Q: The target is the flagellar protein FliJ from an unclassified betaproteobacterium: MTAKAWSIIDQIAQDKLQEARERVSQANQALQKVTAQKLQLLEMLNDYQSRLNKSQELKHSIDEHVSFRHFIKQVQDLIAVIEDQERQAEHLLQSQEDNLIDALKEKKKTEFLIERDNSMTAKREQVTEQKGFDEIGIARFNHQ

The starting binder is a nanobody: EVQLVESGGGLVQAGGSLRLSCVASGILDPKSLLAWYRQPPGNERDWVATIYSEYKSYADSVKGRFTVSRDNAKNTLYLQMNSLEPEDTATYYCWDLKRDIWGQGTLVTVSS

Co-folded model of the target and the binder:
Amino acid sequence: MTAKAWSIIDQIAQDKLQEARERVSQANQALQKVTAQKLQLLEMLNDYQSRLNKSQELKHSIDEHVSFRHFIKQVQDLIAVIEDQERQAEHLLQSQEDNLIDALKEKKKTEFLIERDNSMTAKREQVTEQKGFDEIGIARFNHQ
Amino acid sequence: EVQLVESGGGLVQAGGSLRLSCVASGILDPKSLLAWYRQPPGNERDWVATIYSEYKSYADSVKGRFTVSRDNAKNTLYLQMNSLEPEDTATYYCWDLKRDIWGQGTLVTVSS
């Protein structure tokens, strides 16, 4: 196989590897976004519950506190939805990481084949040259 | 200081539709949890819908009929109310959890 053909094959493997790296990066960014959304909402809920507990110590309105607890339950349900989205993003990231491993294996396979072909070509050239030297030597010997 | 102003309420026949708006006087934090509540005459405020980022949730009584949304460029929270029933009659309020501020409310009356 020619050097130009190997360059094309290697470039294809490199392009697929780069695509796999980009997909891992994108999946990781999506996971980070969902995780940040979850943590921000948990922080807001914790802050709200702290304010509610402080208000209970200083306030008389039981009806106001019941309404806030109903609201807190709804936010907790929202957190569960976000946690499901986080799990989905985690699974996607793992899948893309597995694809990256496969692309790395294909790139290394291509590198091995190129090295093997270069070595076989060098051995063929060495053998051909040696045969030429042996033939010249025989001819010179016979004219003597 | 940030103020919330609701609008779009009015009288509508059962089965009809209304869209409520809640406009913030300052920047509406896209990371804040925003909610709609309603207070039927003579009753306490009830939660209606919540929006946080792209996530939305609804009270069972309005699920499938109401849709919450927002336009961050206009600092506006919306509540699209379809298939209205007389039981939806209430003053509707918007609420920003992070700032703990409420609007003045907008009255929705649904006639049978």

How does it sit?

A: All structures and binding outcomes here are computed predictions, not measurements. Numbering is sequential along each chain, without an antibody scheme.

The nanobody lies against a mostly helical surface. In CDR2, Y52 rests on target Q37, L41, M44, L78 and I82, Y55 lies along L78, V81, I82 and Q85, and several hydrogen bonds reach Q37. Binder L33 in CDR1, Y37 in the framework, and W95 and L97 in CDR3 surround target F71. Binder D100 forms a salt bridge with target R51.

Q: What does the first trial, S53K/S57I/L97Q, do?

A: Predicted binding is improved. Binder S57 has no steady contact, whereas I57 lies against target Q74, D77 and L78. K53 gives up serine's hydrogen bond to target Q37. Q97 keeps the contact with target F71 and trades Y48 and R51 for M44. Framework Y37 and W47 also gain hydrogen bonds to target Q74. The added packing at 57 plausibly helps, though the substitutions cannot be credited separately. All three carry forward into the working design.

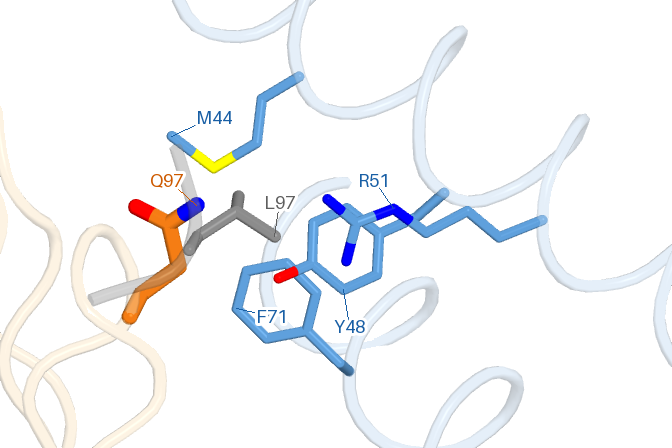
L97Q is shown near target M44, Y48, R51 and F71, with the old side chain gray, the new one orange and target residues blue. Throughout, dashed lines are the polar contacts of just the one model drawn; the text goes by what most predictions agree on, which may be fewer bonds.

Q: How does Y52L/I57L compare with that?

A: It ranks far worse and is dropped. In the working design, Y52 hydrogen-bonds to target Q40 and covers L41, L78 and I82, while I57 also meets L78. The variant has no reliable placement, so its contacts are unknown. Leucine may cover less of this patch than a ring does, but both positions change together.

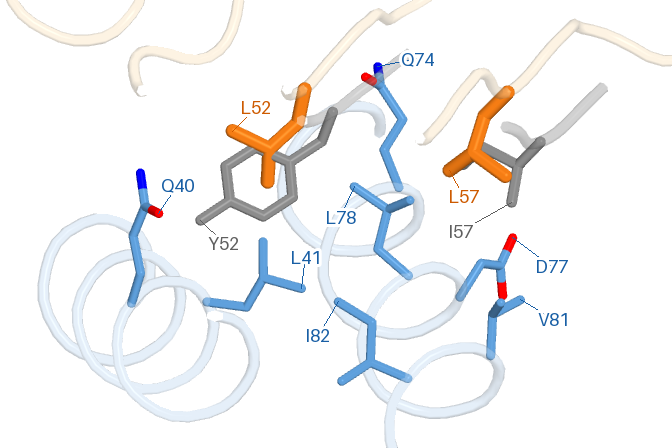
Y52L/I57L is shown with target Q40, L41, Q74, D77, L78 and I82.

Q: And L33F/Q97K?

A: The modelled interaction gets much weaker, so neither is kept. Binder L33 normally touches target F71 and L78, and Q97 touches M44 and F71. No convincing complex emerges. Phenylalanine might crowd the space between the target helices, while lysine brings charge to a largely nonpolar spot.

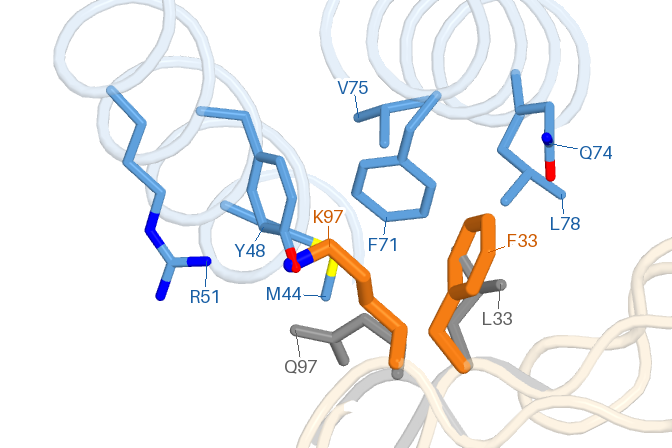
L33F/Q97K is laid onto the working design's pose near target M44, Y48, F71 and L78.

Q: What about K53H/Q97K?

A: Predicted binding is reduced, and the working design stands. H53 rests on target Q37, which lysine only grazes. K97 keeps F71 and exchanges M44 for packing and a hydrogen bond with Y48. However, binder L33 loses target L78, Y55 loses its packing on Q37, and framework E44 approaches the like-charged target D63. These costs may outweigh the gains. Since K97 allows a defined complex here, L33F looks the likelier source of the previous collapse.

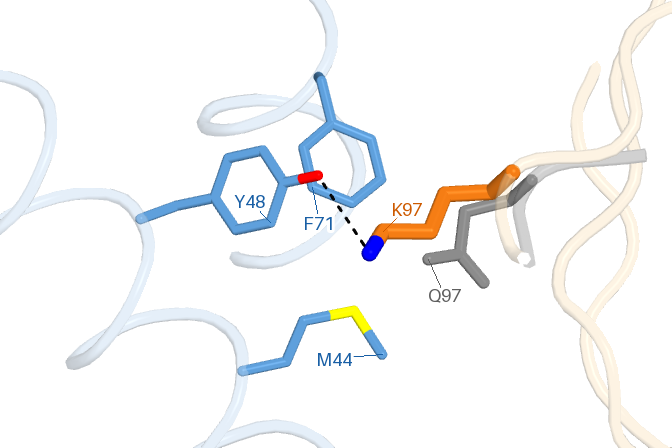
Q97K is shown beside target M44, Y48 and F71.

Q: What happens with K31D/L33E/Y52L?

A: This ranks far worse and is set aside, with no dependable pose. Binder K31 only brushes target Q40, but L33 and Y52 both contact the hydrophobic patch around L78. Burying glutamate there would probably be costly, since it must shed water without a positive partner, and the ring at 52 disappears too.

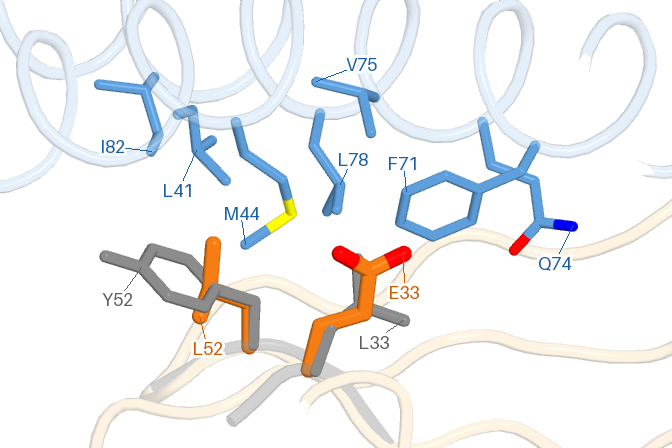
L33E/Y52L is overlaid on the working design's pose among target L41, M44, F71, L78 and I82.

Q: How does E54F/I57L fare?

A: Predicted binding falls sharply, and both are discarded. Binder E54 sits at the rim, just grazing target K33 and Q37, so phenylalanine removes a charge near a lysine and may find little to cover. Leucine at 57 branches farther from the backbone than isoleucine and could fit differently against target L78. With the placement uncertain, both ideas are conjecture.

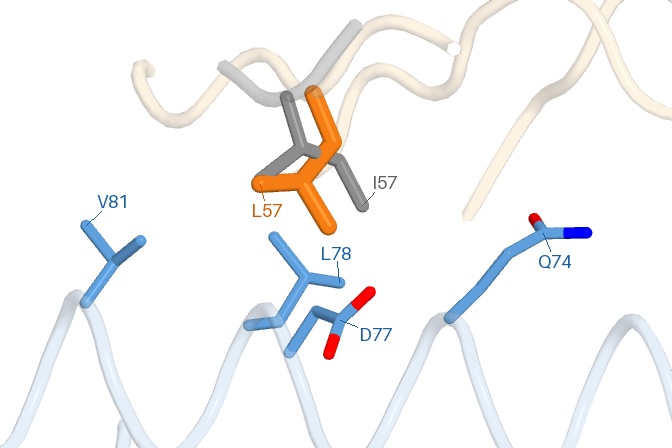
I57L is shown with target Q74, D77, L78 and V81.

Q: What comes of Y52I/I57Y?

A: It ranks far worse and is not retained. The pair removes a ring from target L41, L78 and I82 and adds one over Q74, D77 and L78. No trustworthy arrangement results, which suggests that ring and branched chain are not interchangeable between these sites.

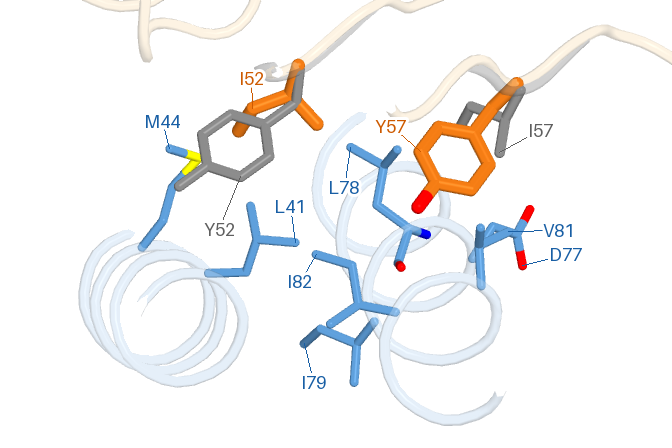
Y52I/I57Y is superimposed on the working design's pose near target L41, D77, L78 and I82.

Q: And L33Y/Q97H?

A: The modelled interaction becomes far weaker, leaving the working design unchanged. Both original side chains touch target F71, and both replacements are rigid rings. The binder finds no clear position. As with phenylalanine, too much bulk at 33 is a reasonable guess, though histidine's share is unknown.

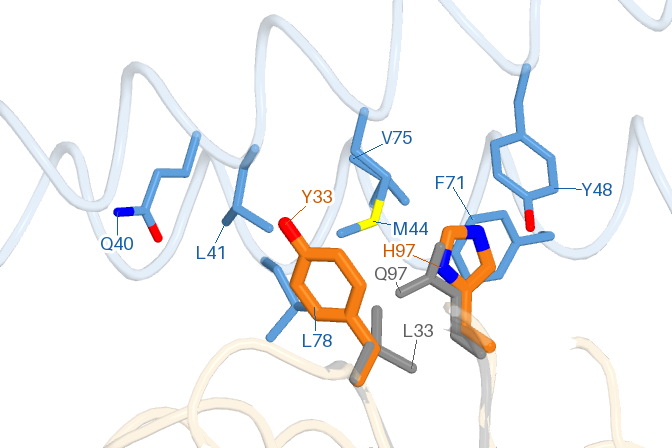
L33Y/Q97H is placed on the working design's pose by target M44, Y48, F71 and L78.

Q: What does A35Q/T50I do?

A: Predicted binding is greatly reduced, so it goes no further. Binder A35 lies at the edge of contact with target Q74, and T50 hydrogen-bonds to that glutamine. Isoleucine lacks the hydroxyl for this bond, and glutamine needs more room than alanine. Either could disturb the polar cluster, but the pose is too uncertain to tell.

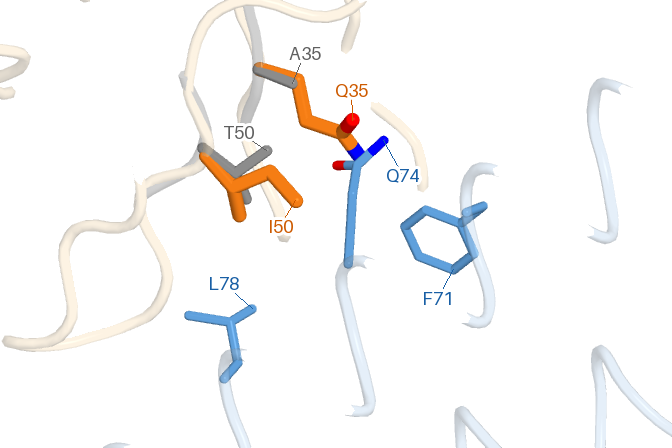
A35Q/T50I is laid onto the working design's pose around target F71, Q74 and L78.

Q: How about K31S/L33R/K53R?

A: It ranks far worse and is left behind, again without a credible complex. The two lysines make only glancing contact, around target Q37 and Q40. The likeliest problem is arginine at 33, which puts a long, charged side chain where leucine meets target F71 and L78.

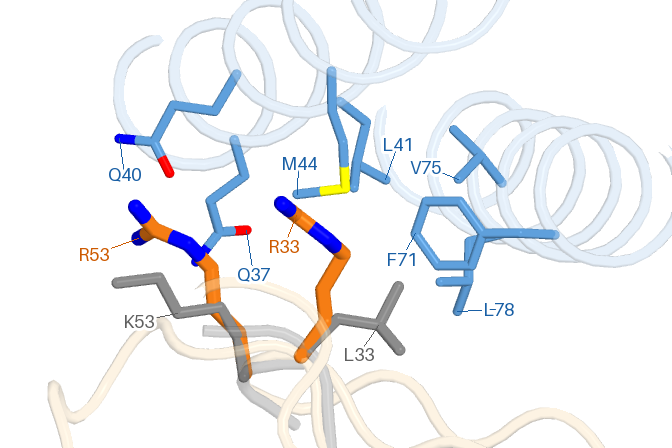
L33R/K53R is overlaid on the working design's pose with target Q37, Q40, F71 and L78.

Q: What is the result of L33F/Y52I?

A: The modelled interaction is much weaker, and neither substitution stays. Binder L33 and Y52 flank target L78, and the variant cannot be placed with confidence. Both replacements are hydrophobic, so the result suggests that shape matters as well as greasiness.

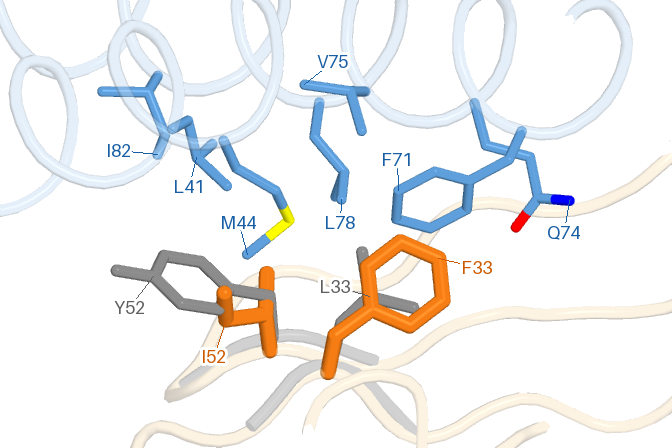
L33F/Y52I is superimposed on the working design's pose near target L41, F71, L78 and I82.

Q: And K31P/I57K?

A: Predicted binding drops steeply, so the working design remains. Lysine at 57 might seem a partner for target D77, but it replaces a compact side chain that also covers L78. Proline at 31, near target Q40, could distort CDR1. No well-defined complex is available to distinguish these explanations.

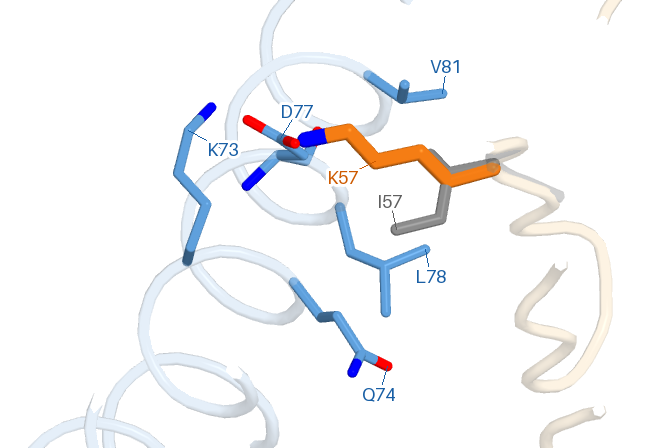
I57K is placed on the working design's pose beside target K73, Q74, D77 and L78.

Q: What happens with Y55F/I57L?

A: It ranks far worse and is dropped. F55 still lies along target Q37, I82 and Q85 and adds V81, but loses tyrosine's hydrogen bond to Q37, although binder E54 gains one there. L57 touches the same residues as I57. Meanwhile, binder L33 and Y52 both lose target L78. The missing hydroxyl or looser central packing may contribute, and every variant with I57L has fared poorly, but the contacts do not fully explain so large a fall.

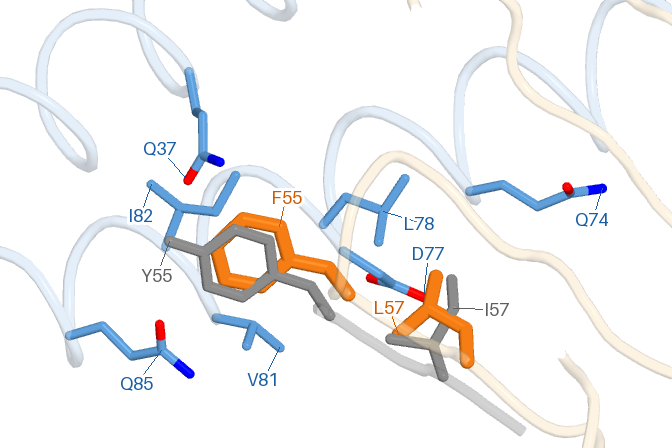
Y55F/I57L is shown along target Q37, Q74, D77, L78, V81, I82 and Q85.

Q: What about L33A/Y55W?

A: Predicted binding is strongly reduced, with no settled pose, and the pair is not kept. Alanine at 33 probably leaves a gap beside target F71 and L78. Tryptophan at 55 is bulkier than tyrosine and lacks its hydroxyl, which may spoil the fit at target Q37, I82 and Q85.

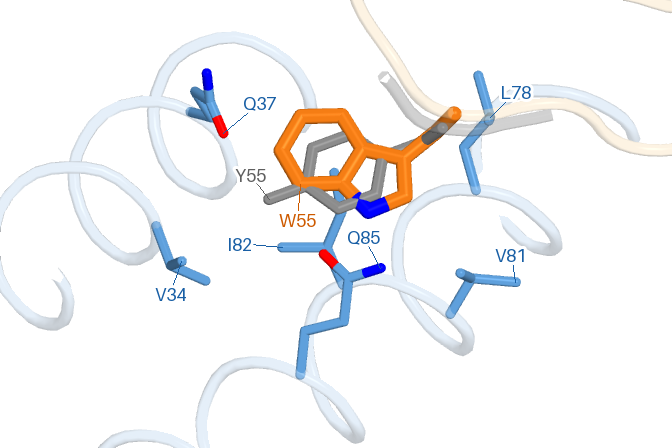
Y55W is shown with target Q37, V81, I82 and Q85.

Q: How does L33V/K53N/Q97Y do?

A: Predicted binding is essentially unchanged, so the working design stays. V33 keeps target F71 and exchanges L78 for M44, while N53 settles against Q37. Y97 retains M44 and F71, adds Y48 and R51, and hydrogen-bonds to target D47 and the M44 backbone. Gains and losses may cancel: a richer set of contacts does not guarantee a better ranking.

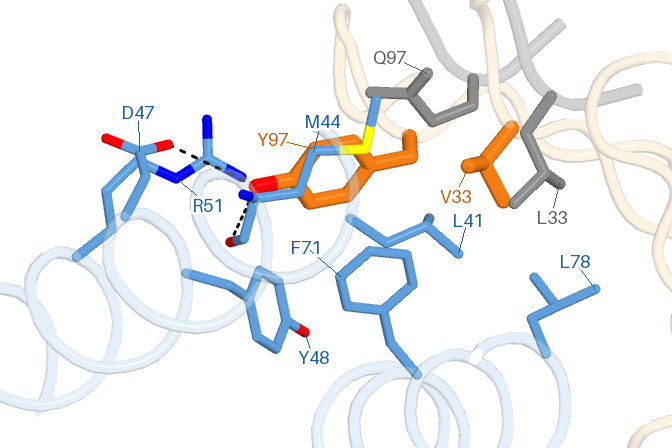
L33V/Q97Y is shown among target M44, D47, Y48, R51, F71 and L78.

Q: And L33I/Y52F?

A: The modelled interaction gets stronger, and this becomes the working design. I33 keeps target F71 and L78 and adds L41 and M44, bridging both helices. F52 loses the hydrogen bond to target Q40 but retains L41, L78 and I82 and gains Q37. Binder K53 now rests on Q37 too, and Q97 hydrogen-bonds to target Y48. Fuller hydrophobic packing is a plausible reason, though neither substitution is tested alone.

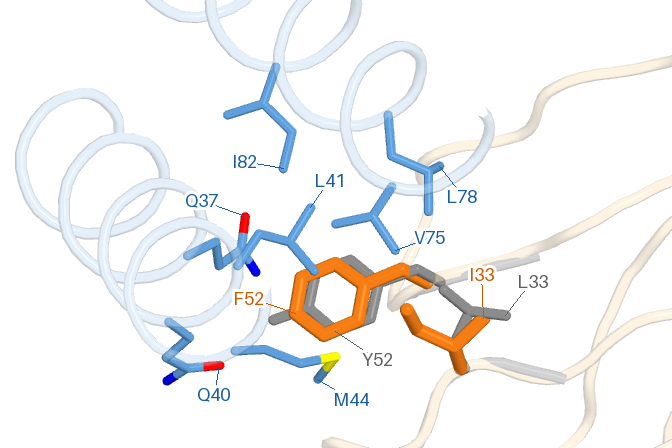
L33I/Y52F is shown with target Q37, Q40, L41, M44, L78 and I82.

Q: Which design is best overall?

A: The one carrying L33I/Y52F/S53K/S57I/L97Q, which ranks far better than the start and has a moderately confident predicted interface. Its sequence is: EVQLVESGGGLVQAGGSLRLSCVASGILDPKSILAWYRQPPGNERDWVATIFKEYKIYADSVKGRFTVSRDNAKNTLYLQMNSLEPEDTATYYCWDQKRDIWGQGTLVTVSS

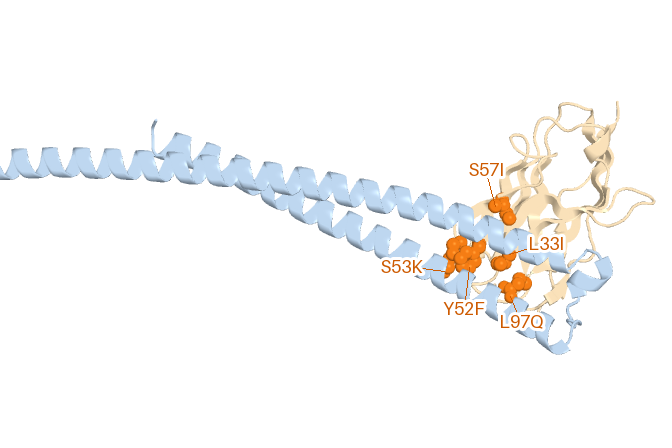
The final complex is shown with the target pale blue, the binder pale orange and side chains that differ from the start as orange spheres.

Q: What does this target want from a binder?

A: The predictions favor close coverage of the hydrophobic strip formed by target L41, M44, F71, L78 and I82. On the binder, that means a medium-sized branched side chain at 33, a phenylalanine or tyrosine ring at 52, and isoleucine at 57.

Around this core, they favor keeping binder Y55 bonded to target Q37, and Y37, W47 and T50 bonded to target Q74. Binder W95 and Q97 flank target F71, while D100 and W102 anchor the edge at target S61. Positions 53 and 97 appear more tolerant.

Because substitutions come in groups, the warnings are inferences. The predictions disfavor rings, charges or alanine at 33, aliphatic residues at 52, leucine, tyrosine or lysine at 57, and removing the hydroxyls at 50 and 55.